# Design review: a nanobody against the toxin RelG

Target, RelG (possibly a single domain of it): MVWTIEFQEKPLKQLEKLGKTNATRIVSFLTDRIAMDGNPRRTGQALQGSELGNYWRYRVGDYRILCDIQDNKLVVLVIEIGHRKEVYR

Starting nanobody (VHH), 119 residues: QVQLVESGGGLVQAGGSLRLSCAASGITFSRYRMGWYRQAPGKERELVAGIMIIVDKPYYADSVKGRFTISRDNAKNTVYLQMNSLKPEDTAVYYCAATSLRRPNEPYWGQGTQVTVSS

In silico complex, binder last:
């Protein structure tokens, strides 16, 4: 069973602005650890208030990656990529 | 308008090599997953190799790992498939595909290029 990683526009723009090293780390995590594992909920955490567990957050270095896990399509949809330093505001 | 133009197909003896090219126009290259698929007569079209342009992350079908290499030239909006150690079972029409990272429901397809590997 193979999951597909898809991106909304905002995280694509965020990836383009990240250096190649950070973008590759994030994409490799999503493809190698999440999509290839066969269970996208094995790591990471459900968003607070997500009763069905569809909205999921992962951590990769200083980045947090918000996803919508679409079980019926076998898709992990990347909604947002956030940087840890934004929390100091 | 999106256009994908494949080239490099032909007839080659087993053990030989070919290099396929796919020139893409009408798309923002970095927003796409580019791929090579193949279809032999009477069989389903299958993924051979793919690459997500925004990062350097290739993927290969098990049947071609170690023999085929996908690469890209972003300045030319072109992807390549280097096919080495070709076998008769690699005989197929090879199609270039472009799949949007945002809207992956409908890939764009090229017209295909024939690869024939003779024993």
């Amino acid at each position: 069973m193979v999951w597909t990683i898809e991106f909304q526009e905002k995280p694509l723009k965020q990836l383009e602005k990240l250096g190649k090293t950070n973008a590759t780390r994030i994409v490799s995590f999503l493809t190698d650890r999440i999509a290839m594992d066969g269970n996208p909920r094995r790591t990471g955490q459900a968003l607070q208030g997500s009763e069905l567990g569809n909205y999921w957050r992962y951590r990769v270095g200083d980045y947090r990656i918000l996803c919508d896990i679409q079980d019926n399509k076998l898709v992990v949809l990347v909604i947002e990529i956030g940087h840890r330093k934004e929390v100091y505001r | 308008q999106v256009q994908l133009v494949e080239s490099g197909g032909g007839l080659v003896q087993a053990g030989g090599s070919l290099r396929l090219s796919c020139a893409a126009s009408g798309i923002t290259f970095s927003r796409y997953r580019m791929g090579w698929y193949r279809q032999a007569p009477g069989k389903e079209r299958e993924l051979v190799a793919g690459i997500m342009i925004i990062v350097d992350k290739p993927y290969y079908a098990d049947s071609v790992k170690g023999r085929f290499t996908i690469s890209r030239d972003n300045a030319k909006n072109t992807v390549y498939l280097q096919m080495n150690s070709l076998k008769p079972e690699d005989t197929a029409v090879y199609y270039c595909a472009a799949t949007s990272l945002r809207r992956p429901n409908e890939p764009y397809w090229g017209q295909g290029t024939q690869v024939t590997v003779s024993s």

The site spans a helical face of RelG, from Glu9 to Asp32, and the neighbouring strand from Thr4 to Phe7. Hydrophobic Phe7, Leu12, Leu15, Ala23 and Val27 lie among acidic Glu6, Glu9, Glu16 and Asp32 and basic Lys20. Both chains are numbered sequentially, without an antibody numbering scheme.

Every structure here, and every verdict on whether binding rises, falls or holds, comes from computation rather than measurement. Each variant is made from the best design so far, the incumbent, and compared with it. All mutations are in the nanobody.

## Variant 1

Isoleucine 54 goes to phenylalanine in CDR2, and leucine 101 to arginine in CDR3. Ile54 packs against the target's Leu12, Leu15 and Glu16. Leu101 lies on the target's Phe7 and Leu12, and its backbone hydrogen-bonds to that of Phe7.

The pair is predicted to destabilize the complex and is dropped. No reliable pose emerges, but added bulk or charge may suit this hydrophobic patch poorly.

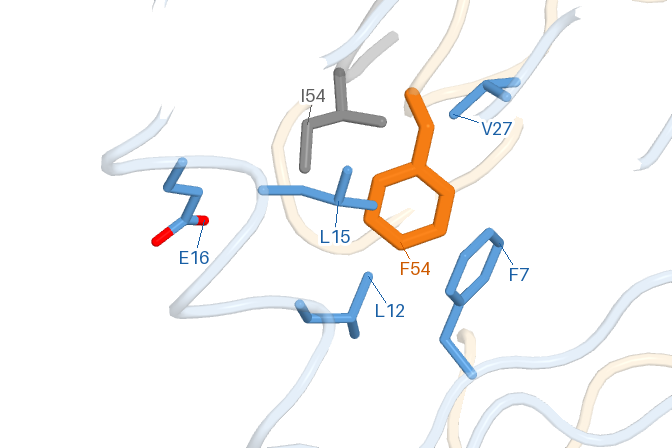
Isoleucine 54 to phenylalanine, laid onto the earlier pose near the target's Leu12, Leu15 and Glu16, with the old side chain gray, the new one orange and target residues blue. In every panel, a dashed line is a polar contact in that particular model; the text goes by what most predictions agree on, which may be fewer bonds.

## Variant 2

Arginine 31 in CDR1 and aspartate 56 in CDR2 both become asparagine. Arg31 forms salt bridges with the target's Glu9 and Glu16 and touches its Leu12, while Asp56 rests against the target's Lys20.

A large destabilization is predicted, so the incumbent stays. The variant cannot be placed with confidence. Each mutation removes a charge that complements the target, and either could be responsible.

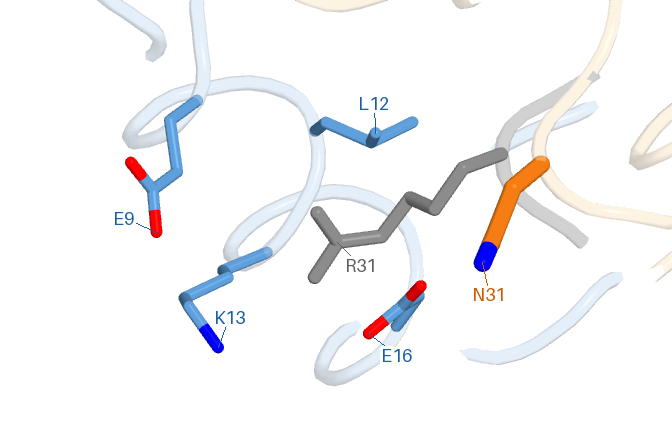
Arginine 31 to asparagine, with the target's Glu9, Leu12, Lys13 and Glu16.

## Variant 3

The mutation is arginine 33 to leucine, in CDR1. Arg33 hydrogen-bonds to the backbone of the target's Ile5.

This is predicted to destabilize the complex, and Arg33 is retained. The new pose is uncertain, but a leucine side chain cannot donate a hydrogen bond, so a link to the target's strand is probably lost.

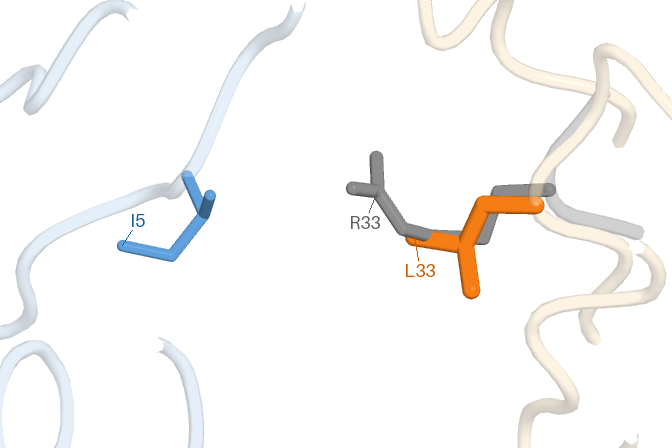
Arginine 33 to leucine, beside the target's Ile5.

## Variant 4

Serine 30 changes to asparagine in CDR1, and leucine 101 to tyrosine. Ser30 hydrogen-bonds to the target's Glu16, and Leu101 covers its Phe7 and Leu12.

The predicted complex is less stable, and neither mutation is kept. With no dependable pose, the cause stays open: tyrosine may crowd Leu101's space, or asparagine may meet Glu16 less well.

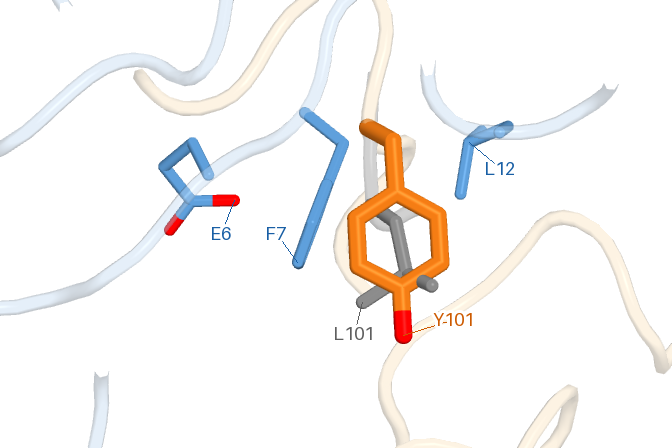
Leucine 101 to tyrosine, with the target's Glu6, Phe7 and Leu12.

## Variant 5

In CDR3, leucine 101 becomes valine and arginine 102 becomes threonine. Next to Leu101's hydrophobic contact, Arg102 runs along the target's Gln8, Glu9 and Leu12 and forms a salt bridge with Glu9.

Destabilization is predicted, and the variant is set aside. Its placement is unresolved. Both replacements are short and β-branched, so they probably reach less of the target, and threonine cannot keep the salt bridge.

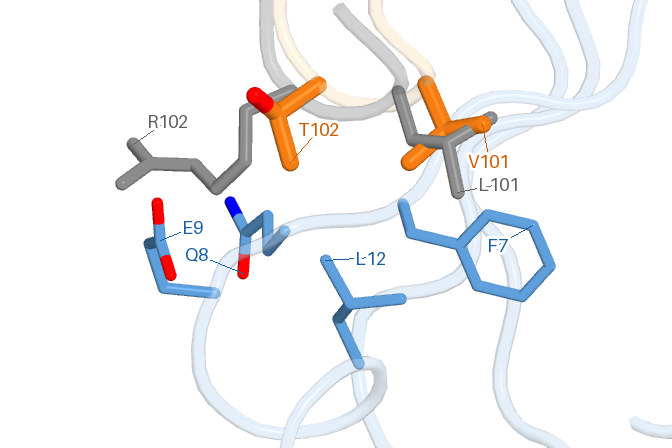
Leucine 101 to valine and arginine 102 to threonine, with the target's Phe7, Gln8, Glu9 and Leu12.

## Variant 6

This variant takes methionine 52 to alanine and aspartate 56 to threonine, both in CDR2. Met52 packs against the target's Phe7 and Val27, and Asp56 against its Lys20.

The combination is predicted to destabilize the complex severely and is discarded. No trustworthy pose is found. Alanine may leave a hydrophobic gap, while threonine gives up the negative charge beside Lys20.

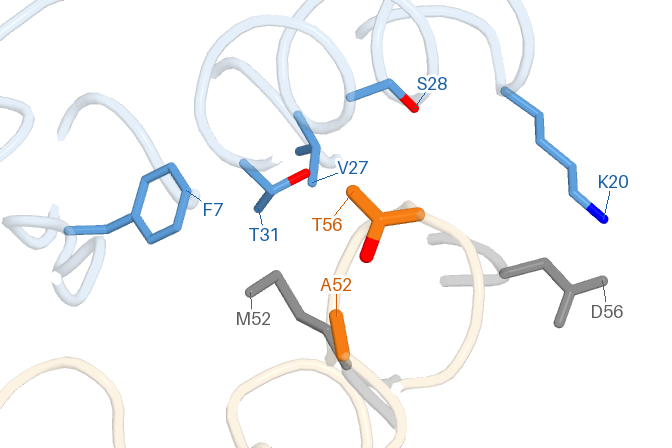
Aspartate 56 to threonine and methionine 52 to alanine, laid onto the earlier pose near the target's Phe7, Lys20 and Val27.

## Variant 7

Proline 104 goes to threonine in CDR3. The proline leans on the target's Glu6.

This mutation is predicted to stabilize the complex greatly, and the variant becomes the incumbent. Thr104 contacts the target's Thr4 and Glu6, with hydrogen bonds to Glu6 that include a backbone one. The nanobody's Arg102 also gains a hydrogen bond to the target's Phe7 backbone. Threonine has a hydroxyl and a backbone NH, both absent from proline, which likely help the loop settle against the strand.

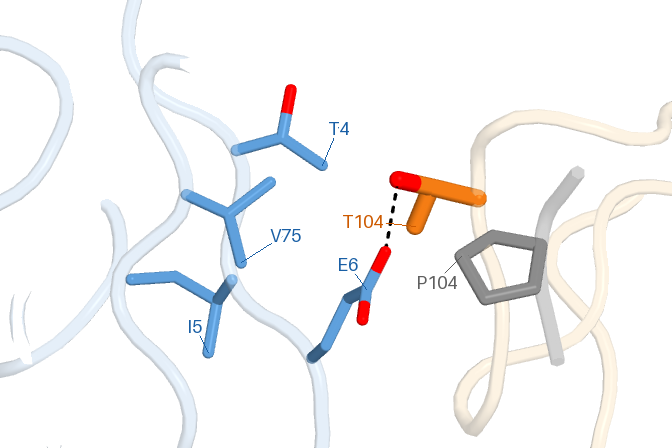
Proline 104 to threonine, with the target's Thr4, Ile5, Glu6 and Val75.

## Variant 8

Arginine 31 becomes threonine and leucine 101 becomes lysine. Arg31 bridges the target's Glu9 and Glu16, and Leu101 sits on its Phe7 and Leu12.

The prediction is a much less stable complex, so both are rejected. No pose is convincing. Losing the salt bridges and putting a charge on a hydrophobic surface are both plausible costs.

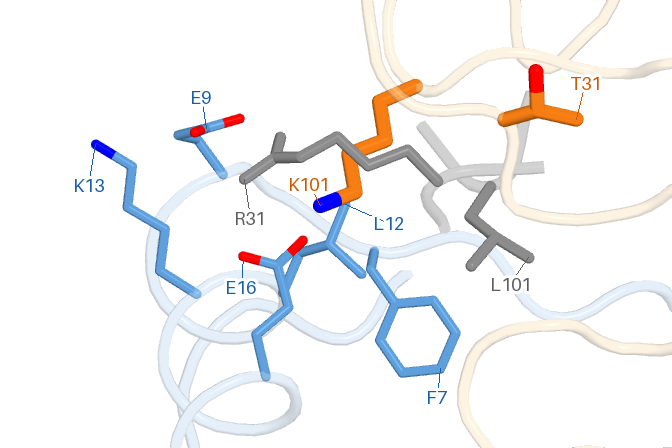
Leucine 101 to lysine and arginine 31 to threonine, laid onto the earlier pose near the target's Phe7, Glu9, Leu12 and Glu16.

## Variant 9

Lysine 57 changes to threonine in CDR2, and asparagine 105 to aspartate in CDR3. Lys57 touches the target's Ser28 and forms a salt bridge with its Asp32. Asn105 has no lasting target contact.

These mutations are predicted to destabilize the complex and go no further. Thr57 hydrogen-bonds to Ser28, the nanobody's Tyr59 meets the target's Thr31, and Asp105 stays clear. The new contacts seem not to repay the lost salt bridge, though Asp105's charge could also matter.

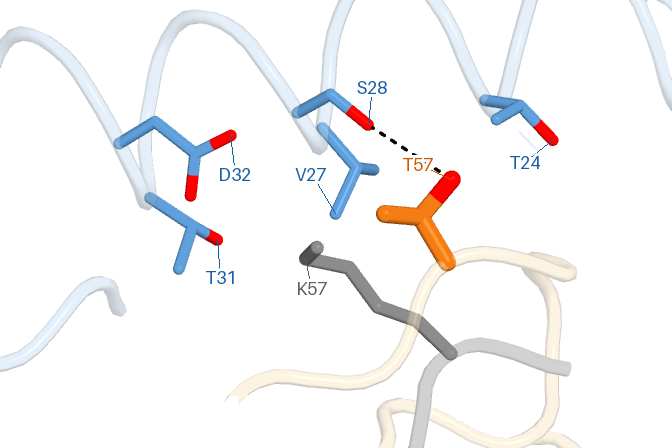
Lysine 57 to threonine, with the target's Ser28, Thr31 and Asp32.

## Variant 10

The mutation is isoleucine 54 to threonine. In the incumbent, Ile54 packs against the target's Leu15 and Glu16.

Predicted stability falls sharply, and isoleucine stays. Thr54 only grazes the target's Glu16 and Ala23. Elsewhere the nanobody's Met52 reaches the target's Phe7, and Asp56 makes a backbone hydrogen bond to the target's Thr24. Since this mutation stands alone, it suggests that position 54 needs enough hydrophobic surface to cover Leu15.

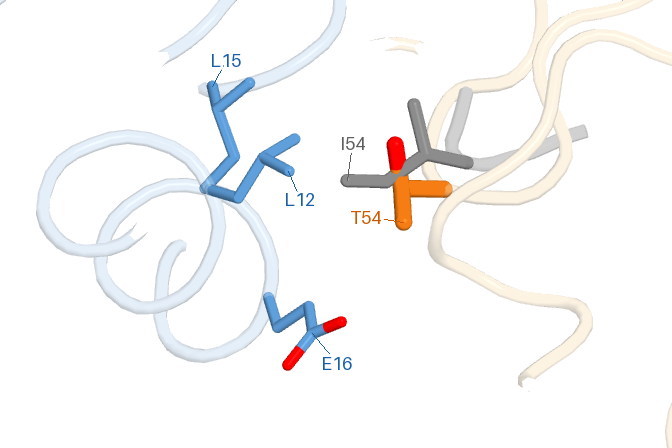
Isoleucine 54 to threonine, with the target's Leu12, Leu15 and Glu16.

## Variant 11

Isoleucine 54 goes to leucine and proline 58 to threonine, both in CDR2. Ile54 contacts the target's Leu15 and Glu16, whereas Pro58 has no persistent contact.

Together they are predicted to stabilize the complex, and both enter the incumbent. Leu54 touches the same residues, and Thr58 makes no lasting contact, so the contacts do not explain the gain. Leucine may fit better, or removing proline may relax the backbone.

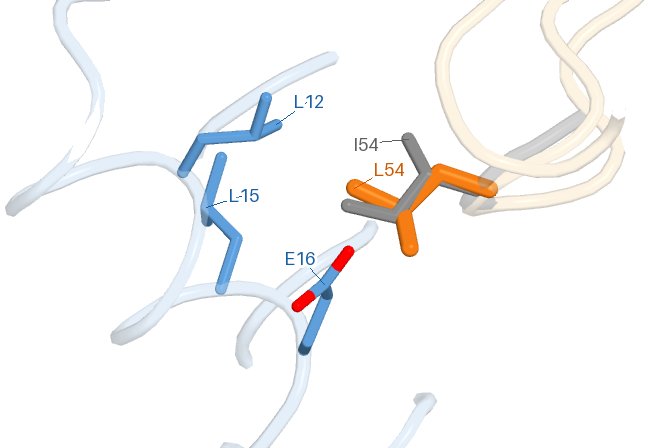
Isoleucine 54 to leucine, with the target's Leu12, Leu15 and Glu16.

## Variant 12

Serine 30 becomes glycine, and arginine 103 in CDR3 becomes lysine. Ser30 now only brushes the target's Glu16, as Arg103 does its Glu6.

Predicted stability is essentially unchanged, and the incumbent stands. Gly30 has no regular contact, and Lys103 still skims Glu6. Both positions appear peripheral.

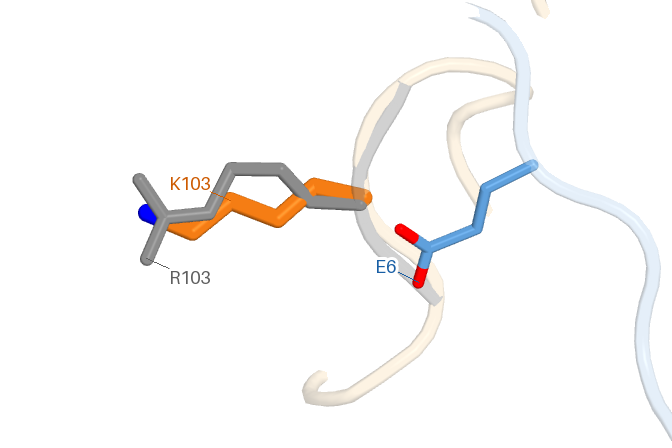
Arginine 103 to lysine, beside the target's Glu6.

## Variant 13

Methionine 52 changes to isoleucine and arginine 103 to serine. Met52 packs against the target's Val27, and Arg103 is in marginal contact with its Glu6.

Stabilization of the complex is predicted, making this the new incumbent. Ile52 stays on Val27 and Ser103 just reaches Glu6, so the contacts offer no explanation. Both replacements are less flexible, which might lower the cost of ordering them on binding.

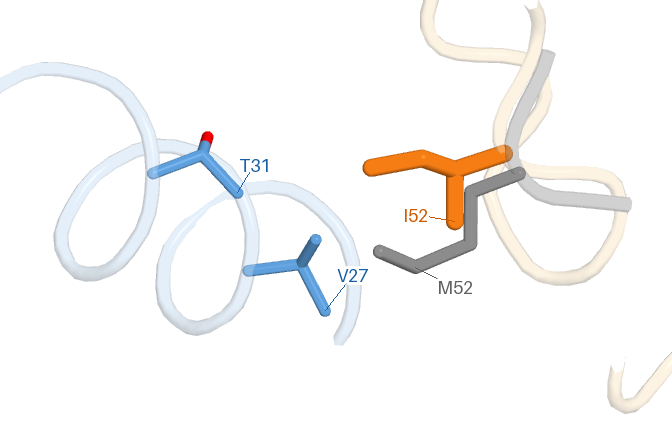
Methionine 52 to isoleucine, with the target's Val27 and Thr31.

## Variant 14

Leucine 54 and serine 103 both become phenylalanine. Leu54 lies against the target's Leu15 and Glu16, and Ser103 hardly touches its Glu6.

The variant is predicted to destabilize the complex strongly and is dropped. Phe54 keeps the same partners. Phe103 packs against the target's Glu6 and Leu77 and shares a backbone hydrogen bond with its Phe7. The nanobody's Leu47 reaches the target's Met36, and Lys57 reaches the target's Val27 and Thr31, but Arg102 loses its packing on the target's Gln8 and Leu12. The rings may shift the interface into a poorer fit despite the added contacts.

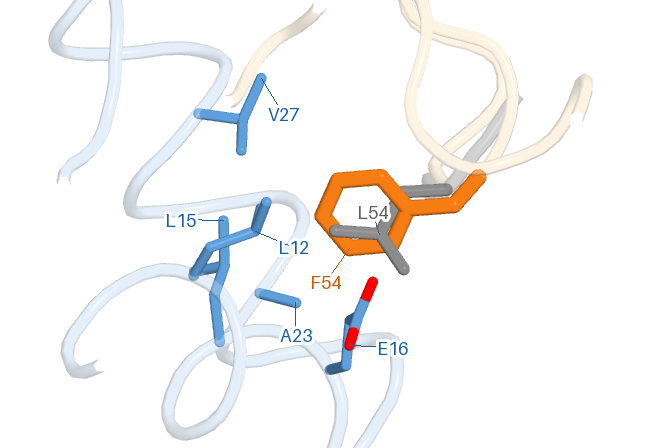
Leucine 54 to phenylalanine, with the target's Leu15, Glu16, Ala23 and Val27.

## Variant 15

Serine 100 goes to tyrosine in CDR3. The serine has no sustained contact with the target.

A steep loss of stability is predicted, so serine remains. No reliable pose is obtained. A large ring here may clash, or distort the loop that presents the nanobody's Leu101 and Arg102.

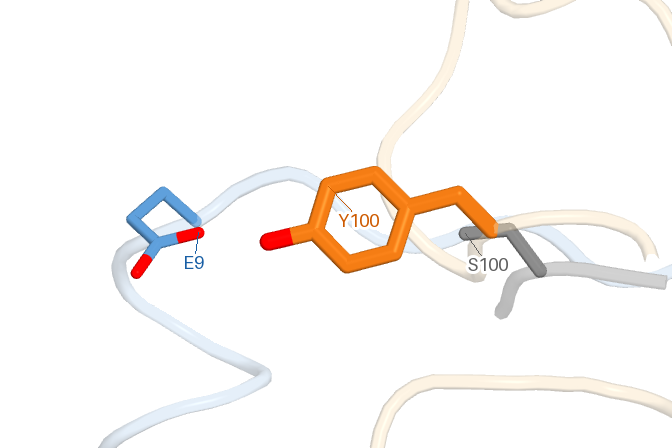
Serine 100 to tyrosine, near the target's Glu9.

## Variant 16

Leucine 54 becomes lysine, and serine 103 returns to arginine. Leu54 covers the target's Leu15 and Glu16, while Ser103 grazes its Glu6.

This pair is predicted to destabilize the complex greatly and is not kept. The pose is uncertain. Earlier incumbents carry Arg103, so a charge against Leu15 is the likelier cause, even with Glu16 nearby.

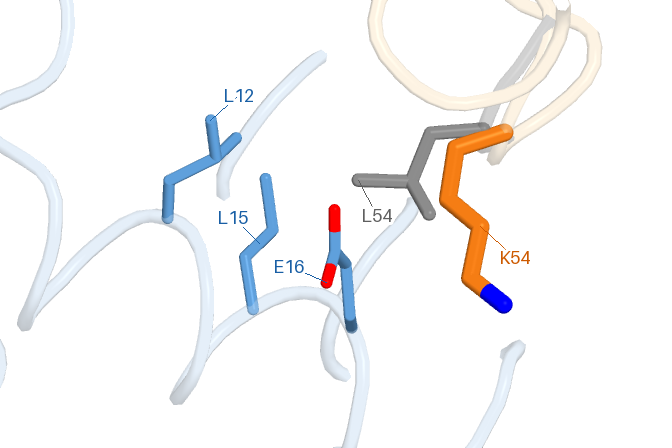
Leucine 54 to lysine, with the target's Leu12, Leu15 and Glu16.

## Variant 17

Aspartate 56 and lysine 57 both change to tyrosine. Asp56 forms a salt bridge with the target's Lys20, and Lys57 forms one with its Asp32 while touching Ser28.

The complex is predicted to lose stability, and the incumbent holds. Tyr56 has no lasting contact. Tyr57 packs along the target's Ser28, Thr31 and Asp32 and hydrogen-bonds to Asp32, which apparently does not make up for the lost charge pairing.

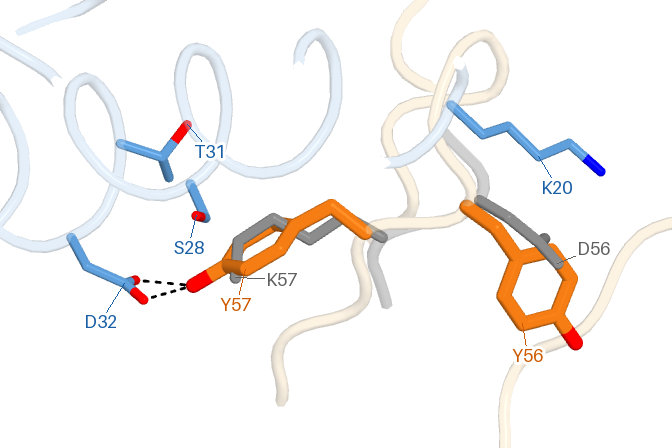
Lysine 57 to tyrosine and aspartate 56 to tyrosine, with the target's Lys20, Ser28, Thr31 and Asp32.

## The final design

The best design overall is variant 13: QVQLVESGGGLVQAGGSLRLSCAASGITFSRYRMGWYRQAPGKERELVAGIIILVDKTYYADSVKGRFTISRDNAKNTVYLQMNSLKPEDTAVYYCAATSLRSTNEPYWGQGTQVTVSS

It carries Ile52, Leu54, Thr58, Ser103 and Thr104. Its interface is modelled with confidence, and the complex is predicted to be far more stable than the starting one.

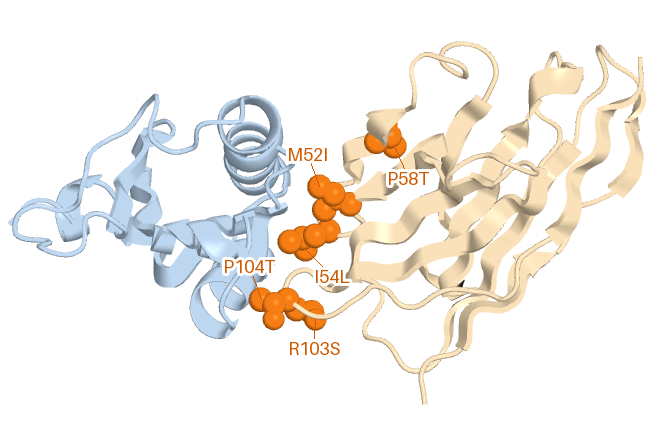
The final complex, with the target pale blue, the nanobody pale orange and side chains that differ from the start as orange spheres.

## What RelG wants from a binder

The predictions favor medium-sized aliphatic side chains on the target's hydrophobic face: Ile52 on Val27, Leu54 on Leu15, Val55 on Ala23 and Val27, and Leu101 on Phe7 and Leu12. Threonine at 54 is costly by itself. Aromatic or charged residues at 54 or 101 also fare poorly, though only tested alongside other mutations.

Around that core, they favor complementary charges: the nanobody's Arg31 with Glu9 and Glu16, Arg102 with Glu9, Asp56 with Lys20, and Lys57 with Asp32. Every variant that neutralizes one of these is predicted to be less stable, although each includes another mutation.

Along the target's strand, they favor hydrogen bonds to the backbone, from the nanobody's Arg33 to Ile5 and from Leu101 and Arg102 to Phe7. Threonine in place of proline at 104 gives the clearest predicted gain, although its own contacts are not prominent in the final model. Positions 30 and 103 tolerate small residues. The predictions argue against bulk at 100, and against trading salt bridges for extra packing.